Substitutions in a nanobody designed against ferric-chelate reductase

The target is ferric-chelate reductase (NAD(P)H): MDVEAFYKISYGLYIVTSESNGRKCGQIANTVFQLTSKPVQIAVCLNKENDTHNAVKESGAFGVSVLELETPMEFIGRFGFRKSSEFEKFDGVEYKTGKTGVPLVTQHAVAVIEAKVVKECDVGTHTLFVGEAVDAEVLKDAEVLTYADYHLMKKGKTPRTATVYFESK

The starting nanobody, numbered sequentially along the chain, is: QVQLVETGGGLVQAGGSLRLSCATSGFILDEAAGGWYRQAPGKERELVASILSGTYIEYADSVKGRFTISRDNAKNTISLEMNSLKPDDTAVYYCNIVVDILTGVSNWGQGTQVTVSS

Predicted structure:
């Protein structure tokens, strides 16, 4: 099996959010895609060990924020490394409350989508959640951030679609 | 298999220094996010320091200027240099690795005790 083949799959970069028992949860995710258009259905695949997974399972709802290309690594790390149960991820973060009560992160987002879970599939370490969209909004006209862009940023390289850096000096 | 082995804990007088080390294997460290958490008795586990990339490092306010996190990809280690230690720094310190923050795989070491006497 050539594992390099799996790295050829393309992904965006997103924040998936939910809420349960008064606690807001959120995580970075690349496993988000649209399944159908009538009705609009969105899939998210979340690790069972993540607090956001459990919040989605308990509440039956989730938010998706489509990140902009210019999202700083600090913001990605806030949602990608820290556990929601151990840190107030949303303190100082711009978000709005959706129709389902879930937070929808608007900071660094090109668009937000809110969905209610209609199906879930246990795939071992993860649950695949399928949600029917109940709201969606485009927030700004900006380039989206991809998983490939994120990997370049981690290595100190300019993403393929980034604006030119202005050097100080 | 992801493996994390913490070393470097112990008993130290206030004002002293320790260096914690987390030896890693079973994944590509250069692509991972890593950090150190601590838990004092009866308290919740808290972030001490994290390193997401070679240029993004975050510290808890209580340790800024005293602790330094570093990553050595050639040796597969994440280290925490702790200087000017205080009794309030007494805790079990845990190495935490998220192999890929986008798949959500989080791994914890078994912890190393740091005790700072006054």
């Amino acid at each position: 099996m050539d594992v390099e083949a799996f790295y050829k799959i393309s992904y965006g970069l997103y924040i998936v959010t939910s809420e349960s028992n008064g606690r807001k949860c959120g995580q970075i995710a690349n496993t988000v895609f649209q399944l159908t258009s009538k009705p609009v259905q969105i899939a998210v695949c979340l690790n069972k060990e993540n607090d956001t997974h459990n919040a989605v399972k308990e509440s039956g709802a989730f938010g998706v924020s489509v990140l902009e290309l210019e999202t700083p690594m600090e913001f990605i790390g806030r949602f990608g490394f820290r556990k929601s149960s151990e840190f107030e991820k949303f303190d100082g973060v711009e978000y709005k409350t959706g129709k389902t009560g879930v937070p929808l992160v608007t900071q660094h987002a090109v668009a937000v989508i809110e969905a209610k879970v209609v199906k879930e599939c246990d795939v071992g370490t993860h649950t695949l959640f399928v949600g029917e969209a109940v709201d969606a909004e485009v927030l700004k006209d900006a380039e989206v951030l991809t998983y490939a862009d994120y990997h370049l940023m981690k290595k100190g390289k300019t993403p393929r679609t980034a604006t030119v850096y202005f050097e100080s000096k | 298999q992801v493996q994390l082995v913490e070393t470097g804990g112990g008993l130290v007088q206030a004002g002293g220094s320790l260096r914690l080390s987390c030896a890693t294997s079973g994944f590509i460290l250069d692509e991972a996010a890593g950090g150190w958490y601590r838990q004092a008795p009866g308290k919740e586990r808290e972030l001490v320091a994290s390193i997401l990339s070679g240029t993004y490092i975050e510290y808890a306010d209580s340790v800024k200027g005293r602790f330094t996190i570093s990553r050595d990809n050639a040796k597969n280690t994440i280290s925490l240099e702790m200087n000017s230690l205080k009794p309030d720094d007494t805790a079990v310190y845990y190495c935490n690795i998220v192999v890929d923050i986008l798949t959500g795989v989080s791994n914890w070491g078994q912890g190393t005790q740091v005790t700072v006497s006054s």

Nothing here was measured; every structure and every effect on binding is a model's prediction.

The first mutant changes the binder's Ile101 to Leu in CDR3. The starting design has no reliable placement on the target, so Ile101 has no assignable partners. The substitution is predicted to be about neutral for affinity. The placement stays uncertain, and the starting design remains the running best.

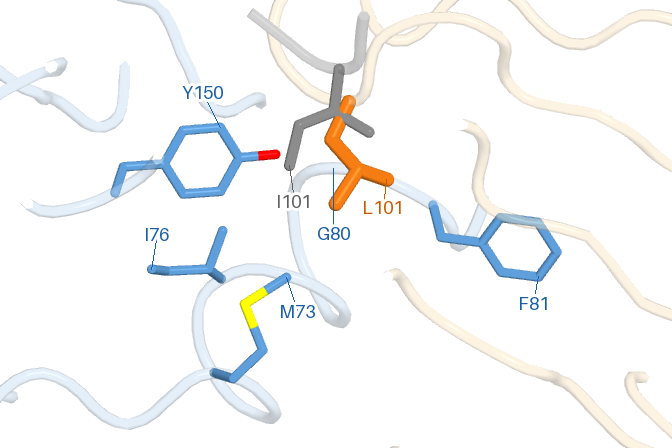
Ile101 to Leu near target Ile76, Phe81 and Tyr150, with the old side chain gray, the new one orange and target residues blue. The close-ups each come from a single predicted structure, whose polar contacts are dashed; a bond that most other predictions lack is treated as absent in the text.

Next is Ser53 to Pro in CDR2, again with no defined contacts beforehand. With Pro53, the binder is expected to bind more tightly. A credible complex appears, with the proline against target Phe81 and Lys154. Its ring probably both stiffens the loop and supplies a nonpolar surface. This becomes the running best.

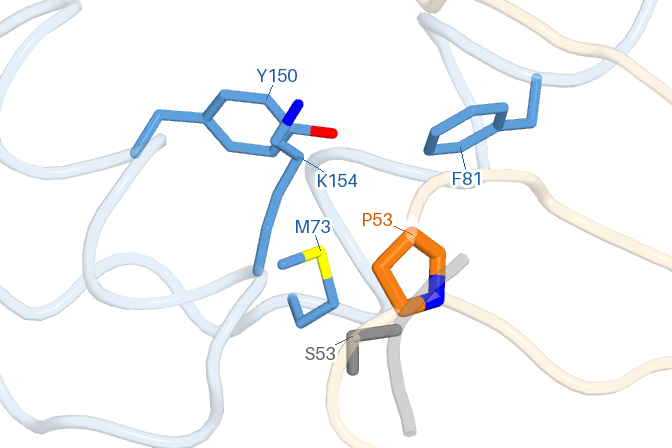
Ser53 to Pro beside target Phe81 and Lys154.

The neighboring Leu52 rests on target Met73 and Phe81. For Leu52 to Tyr, the model expects binding to hold. Tyrosine keeps Phe81 and exchanges Met73 for Gly77, apparently an even trade, and Leu52 stays.

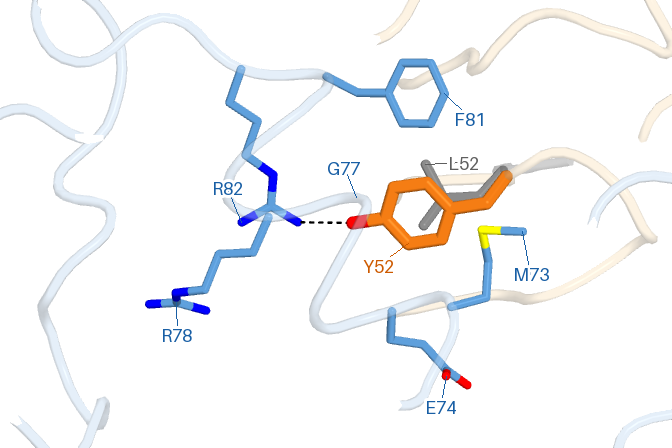
Leu52 to Tyr among target Met73, Gly77 and Phe81.

The next mutant combines Glu31 to Arg in CDR1, Ser50 to Glu in CDR2 and Ser106 to Thr in CDR3. Glu31 grazes target Lys154, Ser50 hydrogen-bonds to target Arg82, and Ser106 brushes target Lys83 and Glu86. Together the substitutions reduce predicted affinity, and the placement becomes uncertain. Arginine beside a lysine could be repulsive, though its effect is not isolated. None is kept.

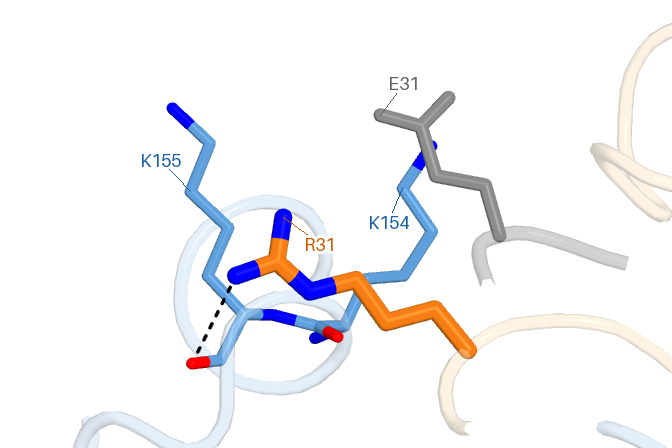
Glu31 to Arg near target Lys154 and Lys155.

Ile101 to Leu is now made on the Pro53 design, where the isoleucine lies against target Ile28, Gly80, Phe81 and Tyr150. With Leu101, the binder is expected to bind more tightly. Leucine keeps those partners and adds Ile76; branching farther from the backbone, it may fit this hydrophobic pocket better. The benefit seems to require an already settled binder. This is the new running best.

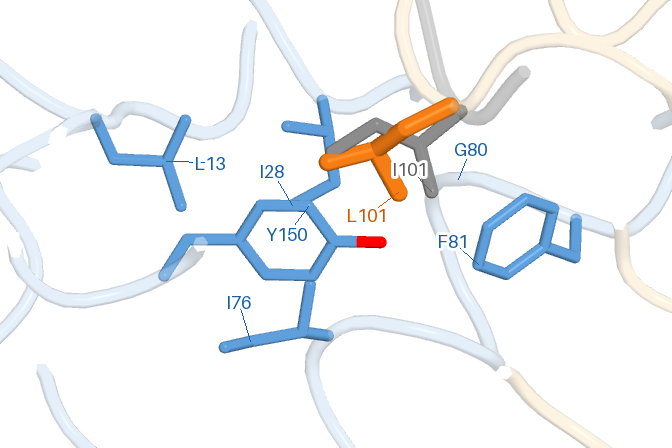
Ile101 to Leu among target Ile28, Ile76, Phe81 and Tyr150.

Then come Pro53 to Asn, Tyr56 to Leu and Ser106 to Gln. Pro53 touches target Phe81 and Lys154, Tyr56 lies on target Met73 and Glu74, and Ser106 meets target Lys83 and hydrogen-bonds to Glu86. The model expects binding to fall sharply. No dependable complex remains, and the mutant is dropped. Losing the proline that first settled the binder is a plausible cause.

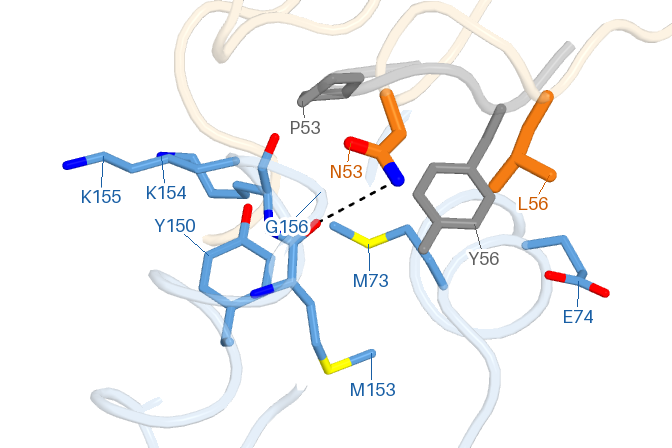
Pro53 to Asn and Tyr56 to Leu near target Met73, Glu74 and Lys154.

Another mutant carries Ser50 to Trp, Val98 to Leu and Ser106 to Gly. The serines hydrogen-bond to target Arg82 and Glu86, respectively, and Val98 in CDR3 touches target Phe81. These substitutions reduce predicted affinity and are discarded. Trp50 leans on Arg82 and Leu98 keeps Phe81, but both serine hydrogen bonds go, as does the one from binder Trp108 to Glu86. The added bulk probably fails to repay those polar losses.

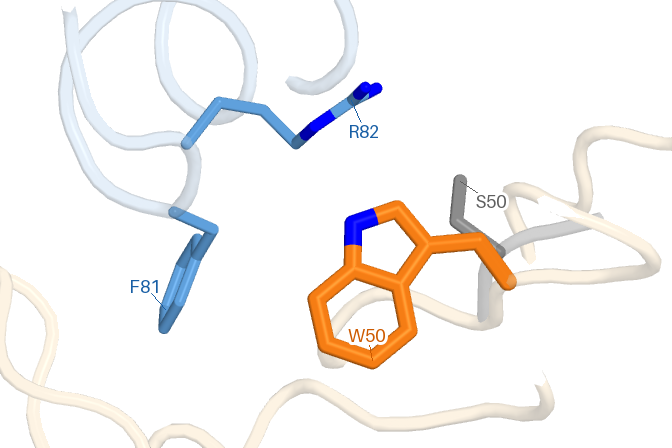
Ser50 to Trp beside target Phe81 and Arg82.

Within CDR3, we next have Val98 to Ala, Leu102 to Lys and Thr103 to Ile. Val98 contacts target Phe81, and Leu102 covers target Ile28, Ala29, Asn30 and Tyr147. Backbone hydrogen bonds link Leu102 to target Gln27 and Thr103 to target Asn50. The binder is expected to bind much less tightly, and its placement becomes unreliable. Trimming one hydrophobic side chain and charging another may undermine the loop's seating. The running best stands.

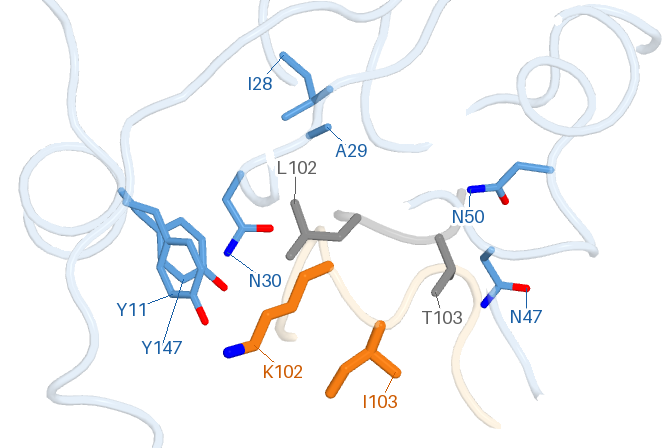
Leu102 to Lys and Thr103 to Ile near target Ile28, Asn30, Asn50 and Tyr147.

The following mutant joins Leu52 to Tyr, Val98 to Trp and Gly104 to Pro. Leu52 now touches target Met73, Val98 touches target Phe81, and Gly104 skims target Asn50, Gly80, Arg82 and Lys83. The model expects binding to rise. Tyr52 spreads over target Met73, Glu74, Gly77 and Phe81 and hydrogen-bonds to Arg82. Trp98 lies against target Phe81 and Arg82, hydrogen-bonding to the Phe81 backbone, while Pro104 meets target Asn47, Glu49 and Asn50. Broader aromatic coverage and a stiffer loop could both contribute, although Tyr52 alone was neutral earlier. All three enter the running best.

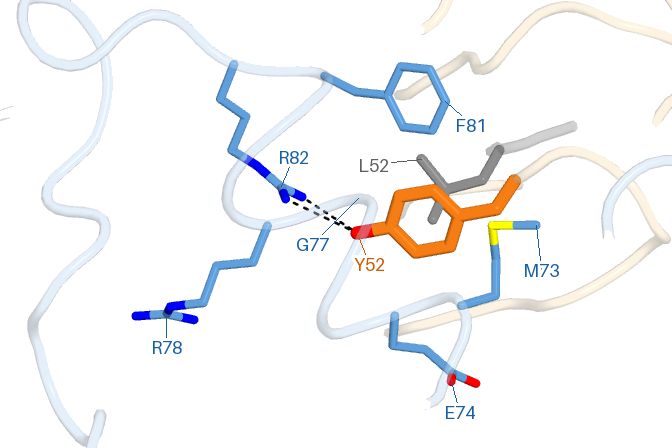
Leu52 to Tyr among target Met73, Glu74, Gly77, Phe81 and Arg82.

Next are Asp100 to Arg, Leu101 to Met and Leu102 to Arg. Asp100 only grazes target Phe81, Leu101 fills its hydrophobic pocket, and Leu102 rests on target Ile28, Asn30 and Tyr147. The substitutions greatly reduce predicted affinity and are not kept. The model again cannot place the binder reliably, perhaps because added positive charge suits neither the nonpolar patch nor its basic surroundings.

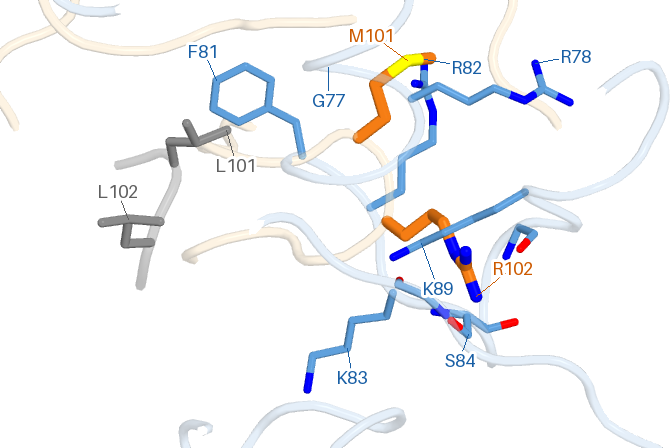
Leu101 to Met and Leu102 to Arg, laid onto the earlier design's pose, near target Phe81, Arg82 and Lys83.

Another mutant combines Ala33 to Glu in CDR1, Tyr56 to Ser and Trp98 to Val. Ala33 touches target Phe81, Tyr56 covers target Met73 and Glu74, and Trp98 engages target Phe81 and Arg82. The binder is expected to bind less tightly. Glu33 puts a charge against Phe81, Ser56 retains only Met73, and Val98 gives up Arg82 and the backbone hydrogen bond. Pro104 also shifts from its partners toward Phe81, suggesting that the tryptophan helps position CDR3. The running best is unchanged.

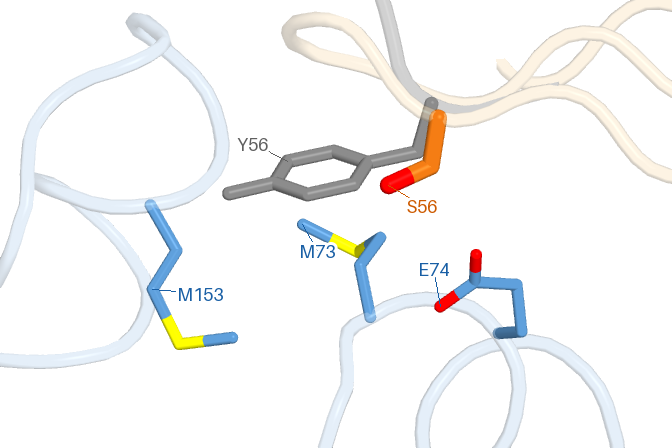
Tyr56 to Ser near target Met73 and Glu74.

Ala33, against target Phe81, is then changed alone. For Ala33 to His, the model expects binding to fall. Histidine still touches Phe81, but binder Tyr56 leaves target Met73 and Ser106 loses its bond to target Glu86. Meanwhile Tyr56 gains a hydrogen bond to target Glu74, and Leu101 reaches target Leu13. The ring may nudge the binder unfavorably in this background, and Ala33 stays.

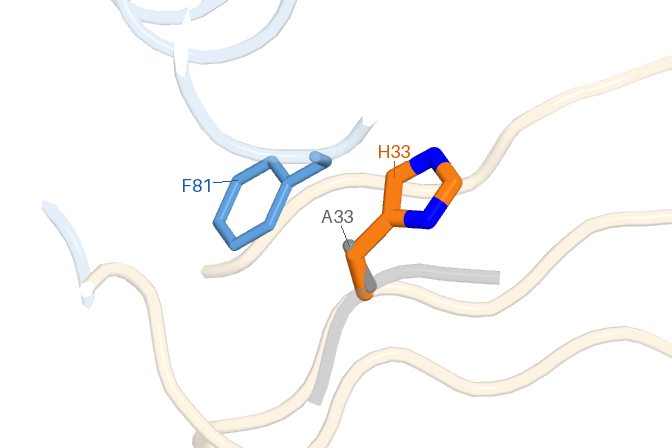
Ala33 to His beside target Phe81.

Next is Gly54 to Val in CDR2, where the glycine makes a backbone-to-backbone hydrogen bond with target Lys154. The substitution greatly reduces predicted affinity. Valine contacts target Lys154 and Gly156, but the backbone bond disappears, along with the bond from Ser106 to target Glu86. This close approach probably needs glycine's small size or conformational freedom, and Gly54 is retained.

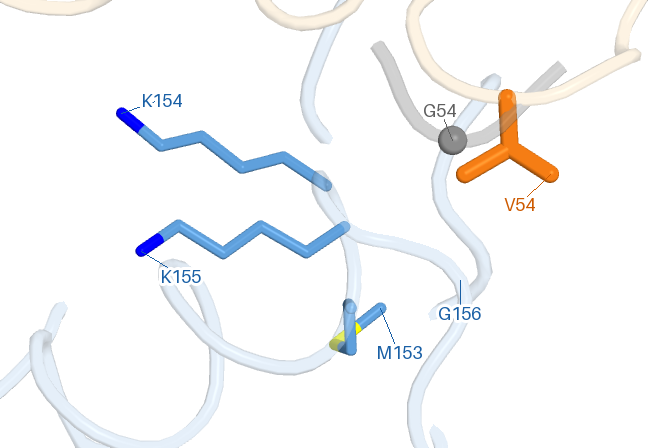
Gly54 to Val near target Lys154, Lys155 and Gly156.

Then come Thr55 to Gly, Tyr56 to Ser and Ser106 to Gln. Thr55 has no persistent partner, Tyr56 covers target Met73 and Glu74, and Ser106 hydrogen-bonds to target Glu86. With these, the binder is expected to bind more tightly. Gly55 remains free, Ser56 touches Glu74, Gln106 preserves the Glu86 bond, and Leu101 extends to target Leu13. The contacts explain little, though a less bulky CDR2 may settle more easily. This becomes the running best.

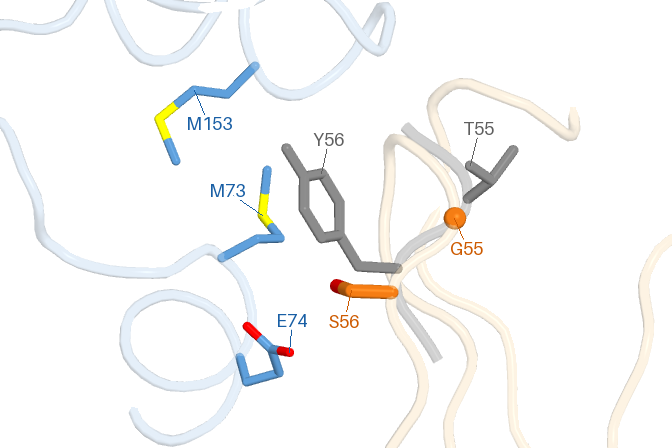
Tyr56 to Ser and Thr55 to Gly near target Met73, Glu74 and Met153.

The next mutant has Ala33 to His, Gly34 to Ser and Thr103 to Asp. Of these, only Ala33 has a steady partner, target Phe81. The model expects binding to rise. His33 keeps Phe81, while Ser34 and Asp103 make no lasting contact. Elsewhere, binder Glu31 gains a salt bridge to target Lys155 and Ser56 hydrogen-bonds to target Glu74, although Tyr52 loses its bond to target Arg82. Since His33 alone was unfavorable earlier, its effect seems to depend on its neighbors. All three join the running best.

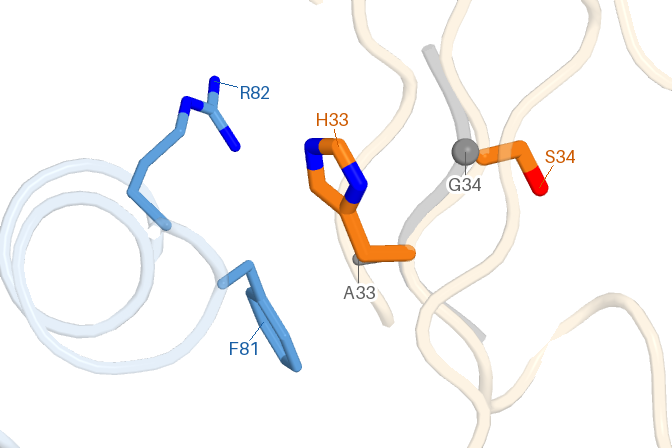
Ala33 to His and Gly34 to Ser near target Phe81 and Arg82.

Ser50 to Glu, Gly54 to Arg and Pro104 to Gln follow. Ser50 now has no steady partner, Gly54 bonds to the backbone of target Lys154, and Pro104 rests on target Asn47, Glu49 and Asn50. These substitutions greatly reduce predicted affinity and are dropped. Glu50 forms a salt bridge with target Arg82, but Arg54 forfeits the backbone bond and lies against target Lys154, Lys155 and Gly156. Gln104 only brushes Asn50, and Glu31 loses its salt bridge to Lys154. Given the valine result, replacing Gly54 is a likely contributor.

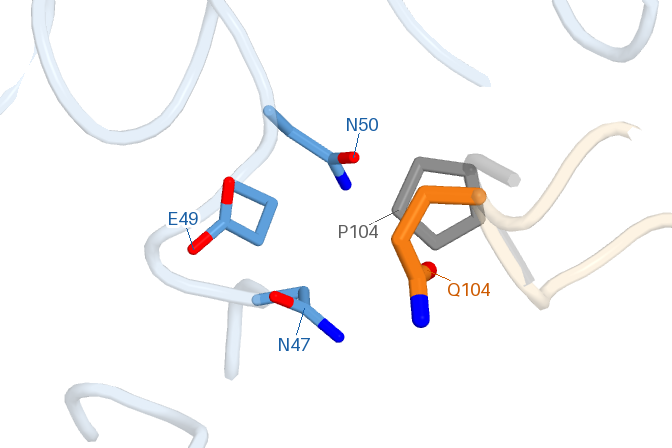
Pro104 to Gln near target Asn47, Glu49 and Asn50.

The best design overall is the mutant that added His33, Ser34 and Asp103. It has a confidently modelled interface and is predicted to bind far better than the start: QVQLVETGGGLVQAGGSLRLSCATSGFILDEAHSGWYRQAPGKERELVASIYPGGSIEYADSVKGRFTISRDNAKNTISLEMNSLKPDDTAVYYCNIWVDLLDPVQNWGQGTQVTVSS

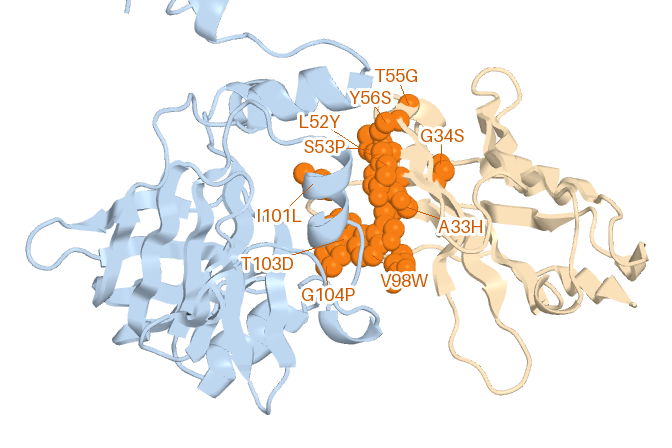
The final complex, with the target pale blue, the binder pale orange and side chains that differ from the start as orange spheres.

The predictions favor a binder that surrounds target Phe81 with rings: Pro53, which helped on its own, and Tyr52 and Trp98, which arrived together. They favor leucine at binder position 101, in the pocket formed by target Leu13, Ile28, Ile76, Gly80, Phe81 and Tyr150, with Leu102 alongside on Ile28 and Tyr147. Glycine is preferred at 54 for its backbone bond to target Lys154, and proline suits 104. At the rim, the favored design pairs acidic Glu31 with target Lys154 and Lys155, and the hydrogen-bond donors Ser56 and Gln106 with target Glu74 and Glu86. Position 33 depends on context. The predictions argue against a side chain at 54 and, less firmly because these changes came in groups, against losing Pro53, shrinking residue 98 or placing positive charge at 31, 100 or 102.